User: The target is the YdhG-like domain-containing protein.

Target sequence: MPASIYTEKSVKPDDAMLAYDLSGTKPYLDKIAAFIEREYGDCSPEWHFYNKKSGWILKMGAKTRNVLFIVPCPNYFETVFTFGDKAAALIFNSNLPDSIKKDLSEAKKYAEGQTIRIEARTDADLDNILEMIRIKLMN

Starting minibinder: MKTAKERLEENPEEFRDMFEDILAMMAIAGAGVSPEEAVREYLKHYDDDDEIELAIEAFKEYLKERNQ

Modelled complex:
Amino acid sequence: MPASIYTEKSVKPDDAMLAYDLSGTKPYLDKIAAFIEREYGDCSPEWHFYNKKSGWILKMGAKTRNVLFIVPCPNYFETVFTFGDKAAALIFNSNLPDSIKKDLSEAKKYAEGQTIRIEARTDADLDNILEMIRIKLMN
Amino acid sequence: MKTAKERLEENPEEFRDMFEDILAMMAIAGAGVSPEEAVREYLKHYDDDDEIELAIEAFKEYLKERNQ
């Protein structure tokens, strides 16, 4: 199954489509964008259709740096972060949930990369996502 | 002609965002995509074969350093 709910290359997503499909979680996406703009400046969302397995993915940047990727799902979305070792150490020593630290520990064990996915479903999820953004941009 | 390692050392931020995009694409699109395949898919619209080969070599170096 494709990662994104938006599988038609010829139909680029827009805000109305996101509002409809993300439903009650759409405000979390809006808050993420606002946070990046306020704290780091020049929030730069870009839609990318990489292939049929990914579908349409929303890349979120700050000035000239990637911050995270958004994978639209039915009634929620996923956030995808890629980290280096310094940022990973900060996550491990943070107040982030043990589940995220466990995911990080498993990723480091296999050495293929430090990619963390966080579903955006609740206020607590948003708080964790915002902290991940801070850690990403410190490093 | 500069090597991939020399290019990475001179302009690490130029490559960092591209490689992070490729890593995320591999994670989102699923398993079974080799580093070379991922780079070629990401750069499939480029028409400079020498730059594509350099990017593949640079991404492989990047992966080695991440795992240390």

Model: All structures and binding effects here, however believable, are computed rather than measured.

User: What does Asp21Met+Ala29Asn do to the binder? Asp21 touches the target's Lys59, Asn66 and Phe69, while Ala29 grazes its Asn51 and Lys53.

Model: The variant is predicted to bind worse, with no reliable pose. Methionine cannot keep aspartate's salt bridge to Lys59, which may contribute.

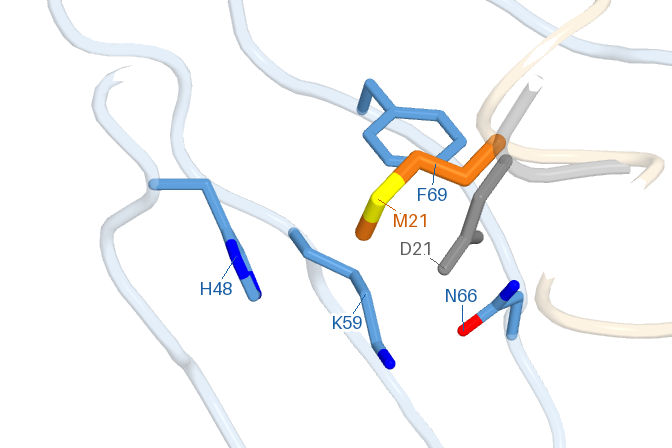
Asp21Met near target Lys59, Asn66 and Phe69, with the old side chain gray, the new orange and the target blue. These views use one predicted model apiece and draw its polar contacts as dashes; the discussion ignores those that don't recur across predictions.

User: And Glu20Lys+Arg66Glu+Asn67Gly? Glu20 pairs with target Lys136, Arg66 hydrogen-bonds to target Phe83's backbone, and Asn67 brushes target Glu112.

Model: It ranks lower, and its placement is uncertain. Lys20 could repel Lys136, though the other replacements may also matter.

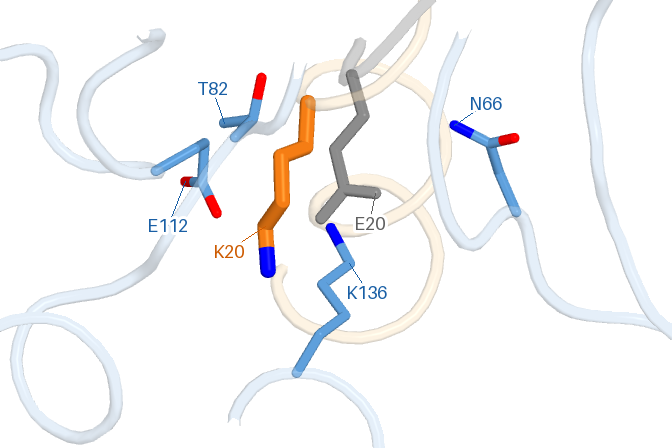
Glu20Lys near target Glu112 and Lys136.

User: What about Arg16Gln+Ile28Gln+Ala29Ser? Arg16 and Ala29 touch little, while Ile28 nestles against target Ser54, Ile57, Val71 and Val80.

Model: This is expected to reduce affinity sharply. No dependable pose emerges, possibly because polar glutamine suits that greasy patch poorly.

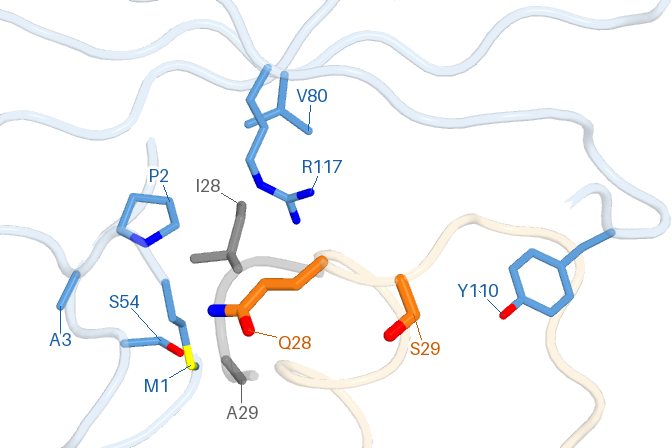
Ile28Gln and Ala29Ser near target Ser54, Val80 and Arg117.

User: Glu20Asp+Ile28Val+Tyr42Asp alters the Lys136 partner, the residue in that patch, and a ring resting on target Tyr50. What happens?

Model: It is predicted to weaken binding, leaving the docking unclear. Each new side chain is smaller and may fall short of its partners.

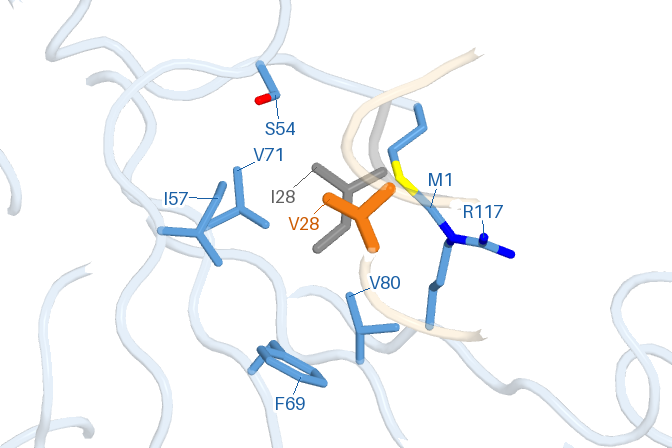
Ile28Val near target Ile57, Val71 and Val80.

User: And Arg16Tyr+Met25Gln? Arg16 has no lasting partner, and Met25 lies against target Tyr50.

Model: Expect a weaker binder, without a trustworthy pose. Glutamine may cover the aromatic ring less well than methionine.

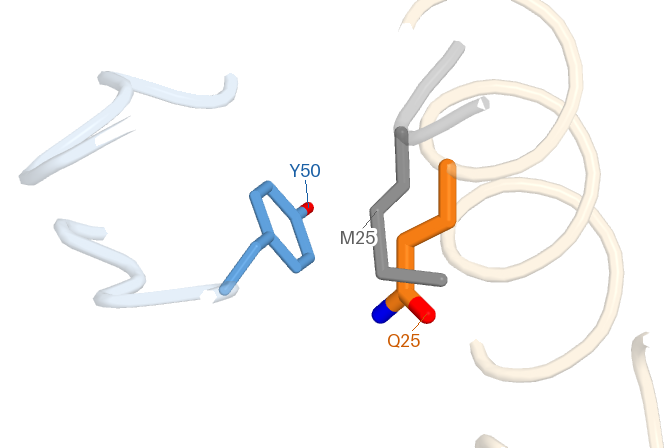
Met25Gln near target Tyr50.

User: How about Arg16Ser+Ala24Ile, where Ala24 sits against target Phe69?

Model: It ranks lower and has no convincing placement. Branched isoleucine may crowd a spot that fits alanine.

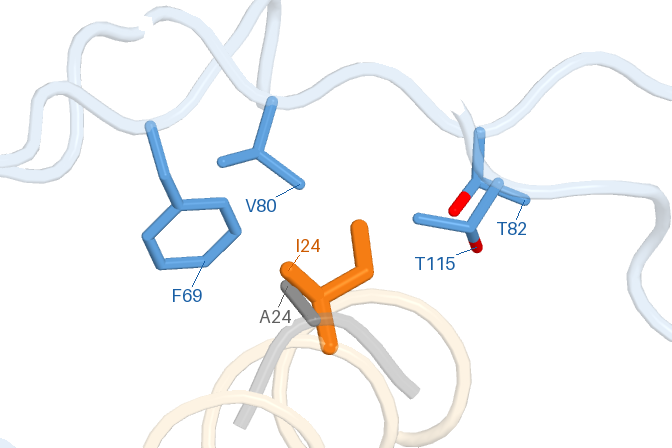
Ala24Ile near target Phe69, Val80 and Thr82.

User: Next is Asp17Asn+Glu20Gln+Glu41Ser. On the target, Asp17's backbone bonds to Asn66, Glu20 pairs with Lys136, and Glu41 skims Tyr50 and Asn51.

Model: This is predicted to bind better and becomes the best design so far. The pose shifts. Gln20 lies against target Thr82 and Glu112, hydrogen-bonding to Lys136, Glu112's backbone and, through its own backbone, Thr82. Ser41 touches target Tyr50 and bonds to its backbone, while Asn17 only grazes the surface. The binder's Arg16 and Phe19 now reach Glu112, and Leu23 reaches target Tyr110.

Glutamine's amide can donate and accept hydrogen bonds, which may suit a site between opposite charges, but the replacements share the credit.

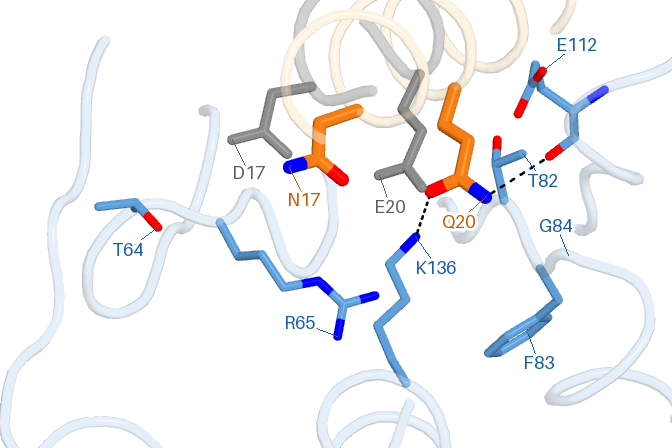
Glu20Gln and Asp17Asn near target Arg65, Thr82, Glu112 and Lys136.

User: From that design, what about Val33Ile+Ser41Glu? Val33 leans on target Lys53, and Ser41 has that Tyr50 bond.

Model: It is predicted to bind far worse, with no reliable pose. Restoring the larger, charged glutamate probably disrupts serine's close fit.

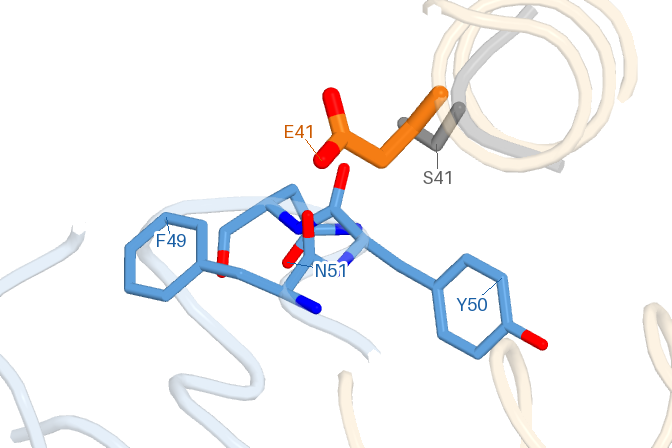
Ser41Glu, overlaid on the earlier pose, near target Tyr50 and Asn51.

User: And Asn17Thr+Ile28Val? Asn17 brushes target Thr64 and Arg65, and Ile28's patch now includes target Phe69.

Model: The variant ranks much lower, and its docking is unresolved. Valine is one carbon shorter and may underfill the patch, although Thr17 could contribute.

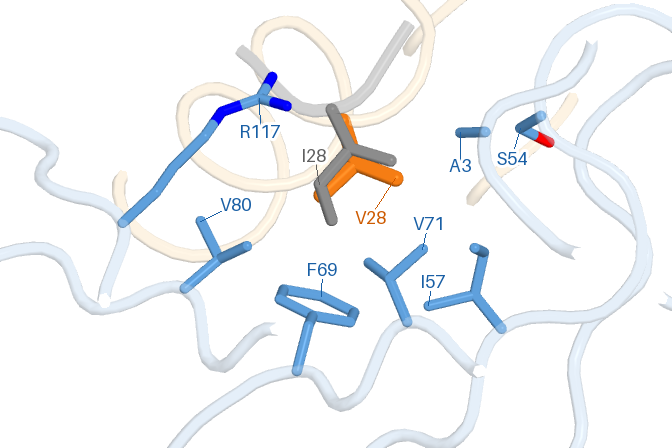
Ile28Val near target Ile57, Phe69, Val71 and Val80.

User: What of Gln20Ser+Glu65Gln? Gln20 links target Thr82, Glu112 and Lys136, and Glu65 rests on target Lys108 and Tyr110.

Model: A much weaker binder is expected, with no settled pose. Serine is probably too short to span glutamine's partners.

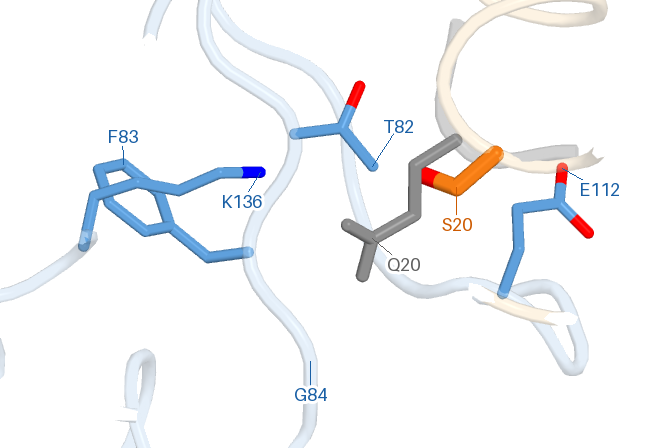
Gln20Ser near target Thr82, Glu112 and Lys136.

User: And Met25Leu+Tyr62Arg? Met25 covers target Tyr50, while Tyr62 hardly reaches target Ala111 and Glu112.

Model: This is expected to enhance affinity and is carried forward. Leu25 keeps the Tyr50 contact. Arg62 presses against Ala111 and Glu112 and forms a salt bridge with the latter, and binder Leu63 meets target Tyr110. The new charge pair plausibly helps offset losses elsewhere, including Asp21's bridge to target Lys59.

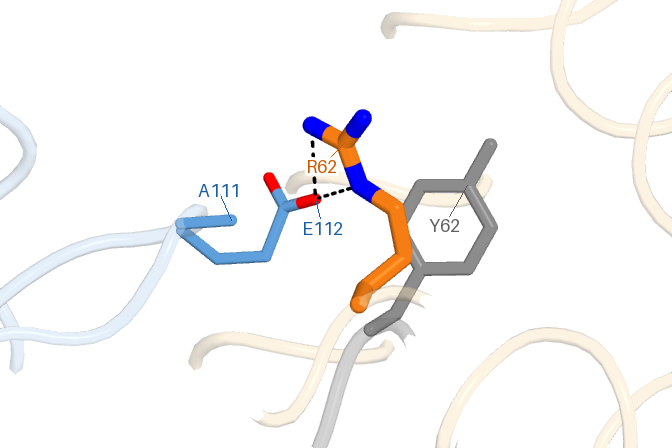
Tyr62Arg near target Ala111 and Glu112.

User: How does Gln20Tyr+Ile28Arg fare? Gln20 now also bonds to target Arg65, and Ile28 still fills its patch.

Model: It is predicted to weaken binding greatly, and no credible pose remains. Tyrosine may be too bulky for the polar site, and arginine would put a charge among hydrophobic residues.

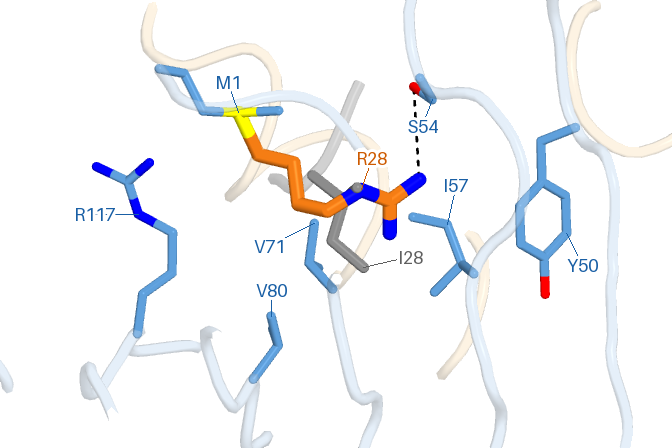
Ile28Arg near target Ile57, Val80 and Arg117.

User: And Lys44Tyr+Asn67Pro? Lys44 hydrogen-bonds to target Phe49's backbone, and Asn67 grazes target Lys109.

Model: It ranks higher, becoming the best design so far. Tyr44 lies against target His48 and Tyr50 and hydrogen-bonds to His48, while Ser41 engages target Asn51. Pro67 has no steady partner, so the tyrosine, offering both a ring and a hydroxyl, seems the likelier contributor.

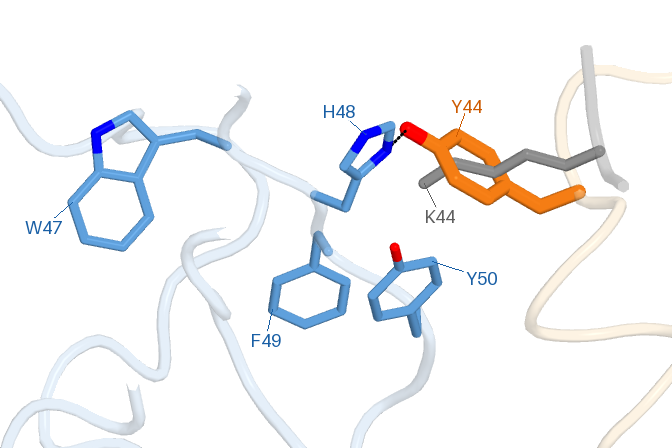
Lys44Tyr near target His48, Phe49 and Tyr50.

User: What about Phe15Gln+Glu65Gln? Phe15 has no regular contact, and Glu65 now just skims target Ala111.

Model: It ranks about the same and is not kept. Neither glutamine holds onto the target, suggesting these positions matter little here.

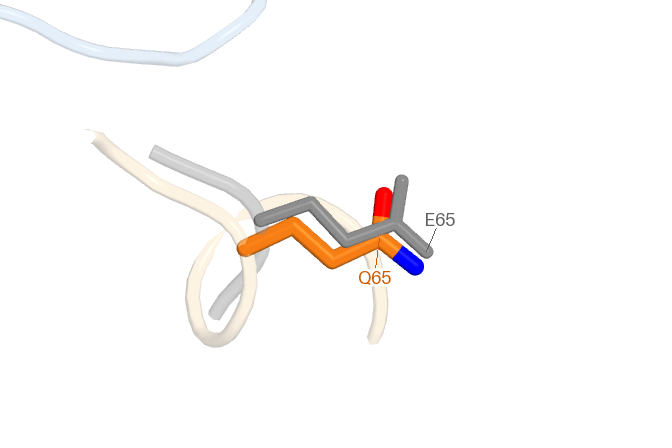
Glu65Gln, with no target residue close enough to draw.

User: And Tyr42Ile+Tyr44Trp? Both tyrosines touch target Tyr50, with Tyr42 hydrogen-bonding to target Lys59 and Tyr44 to His48.

Model: The pair is expected to reduce affinity. Ile42 keeps Tyr50 but cannot bond to Lys59, while Trp44 keeps His48 but loses Tyr50. Ile28 and Ser41 also lose some packing, so the overall fit may be looser.

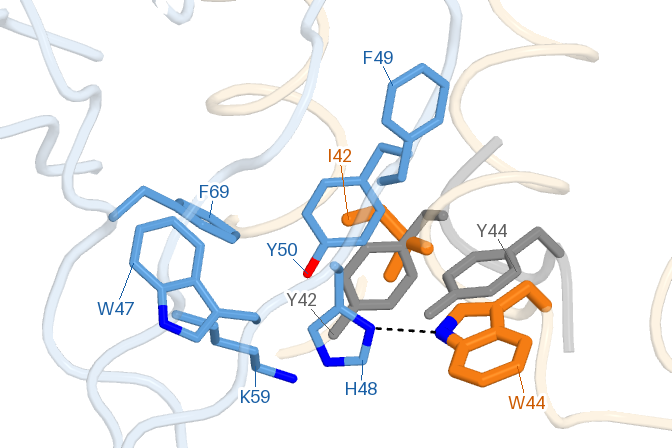
Tyr44Trp and Tyr42Ile near target His48, Tyr50 and Lys59.

User: Consider Asp21Gln+Ile28Ala+Arg62Tyr. Asp21 again pairs with target Lys59, Ile28 occupies the hydrophobic patch, and Arg62 pairs with target Glu112.

Model: This ranks far lower, with no dependable placement. Losing the salt bridges and most of the side chain at 28 could each be responsible.

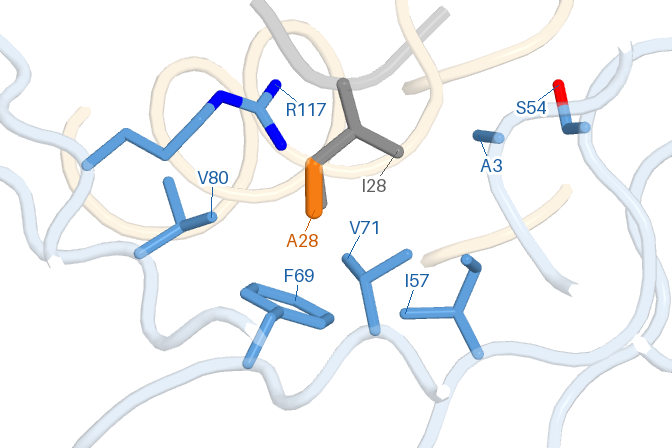
Ile28Ala near target Ile57, Phe69, Val71 and Val80.

User: What about Gln20Leu+Tyr44Phe? Gln20 bonds to target Thr82, Glu112 and Lys136, and Tyr44 holds target His48 and Tyr50.

Model: It is predicted to bind much worse. Leu20 keeps the packing and the backbone bond to Thr82 but loses the bonds to Glu112 and Lys136. Phe44, lacking the hydroxyl, has no lasting contact, and Arg62 packs less against Glu112. Similar shape without the polar groups appears insufficient.

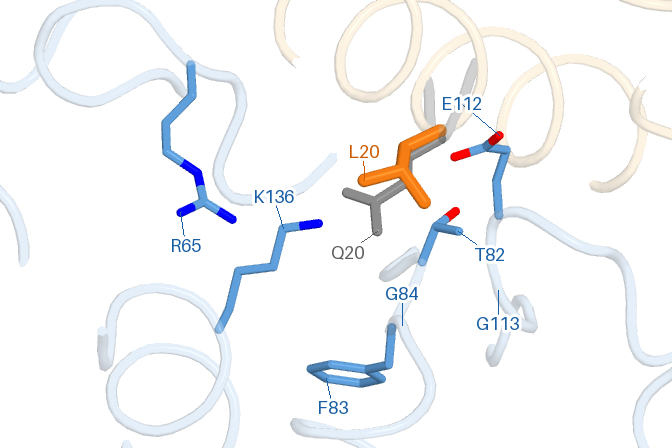
Gln20Leu near target Thr82, Glu112 and Lys136.

User: And Phe19Tyr+Arg66Asp? Phe19 rests on target Glu112, and binder Arg66 now barely reaches target Lys109.

Model: A weaker binder is expected. Yet Tyr19 keeps Glu112, and Asp66 settles against target Lys109 and Tyr110, bonding to the latter's backbone. The contacts do not explain the drop.

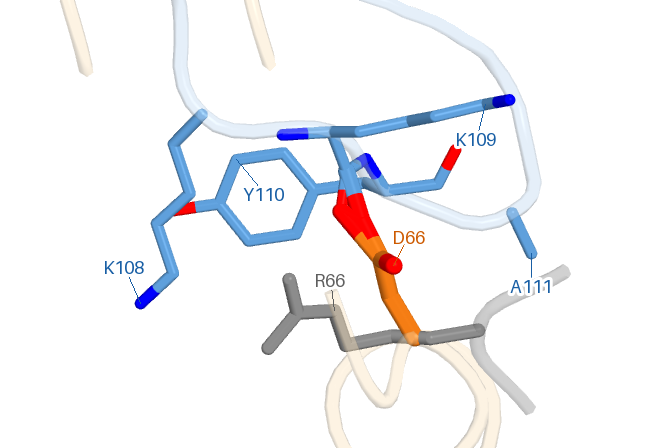
Arg66Asp near target Lys109 and Tyr110.

User: What does Leu23Tyr+Tyr42Phe+Glu65Ser do? On the target, Leu23 touches Thr82 and Tyr110, Tyr42 holds Tyr50 and Lys59, and Glu65 grazes Ala111.

Model: Predicted binding is essentially unchanged, and the variant is not kept. Tyr23 trades Thr82 for packing and a hydrogen bond with target Glu112. Phe42 keeps Tyr50 but loses Lys59, and Ser65 still only grazes Ala111. Gains and losses may cancel.

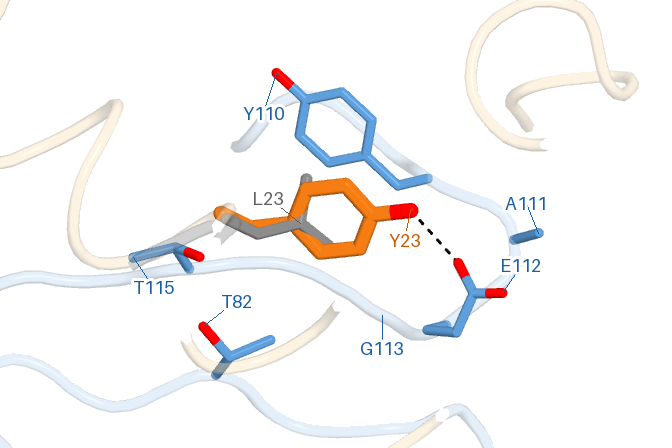
Leu23Tyr near target Thr82, Tyr110 and Glu112.

User: Which design is best overall?

Model: The one carrying Asp17Asn+Glu20Gln+Met25Leu+Glu41Ser+Lys44Tyr+Tyr62Arg+Asn67Pro. It is predicted to bind far better than the start, with a confidently modelled interface.

Final sequence: MKTAKERLEENPEEFRNMFQDILALMAIAGAGVSPEEAVRSYLYHYDDDDEIELAIEAFKERLKERPQ

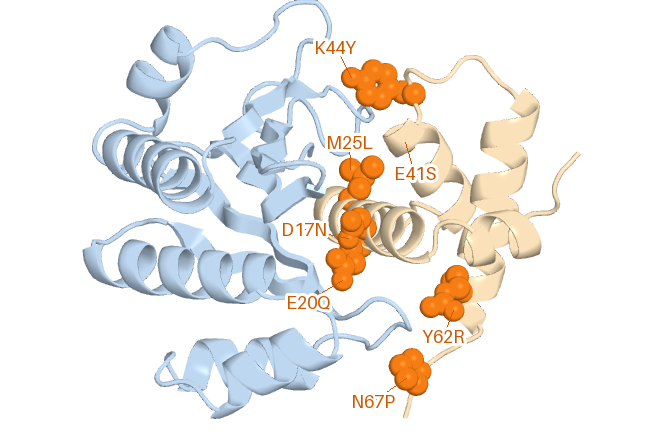
The final complex, with the target pale blue, the binder pale orange and side chains differing from the start as orange spheres.

User: What does this target want from a binder?

Model: The predictions favor a second helix with a hydrophobic face on the target's strands: Ile28 in the Ile57, Phe69, Val71 and Val80 patch, a small Ala24 against Phe69, and Leu25 on Tyr50. Beside these, they favor binder Gln20 linking target Thr82, Glu112 and Lys136, and binder Asp21 pairing with target Lys59.

Around target His48, Tyr50 and Asn51, they favor a small polar Ser41, an aromatic ring at 42 and tyrosine at 44. On the other flank, positive Arg62 complements target Glu112.

They disfavor smaller or polar residues at 28, bulk at 24, glutamate at 41, and losing the amide at 20 or the charge at 21. Because replacements always came in groups, each preference remains an inference.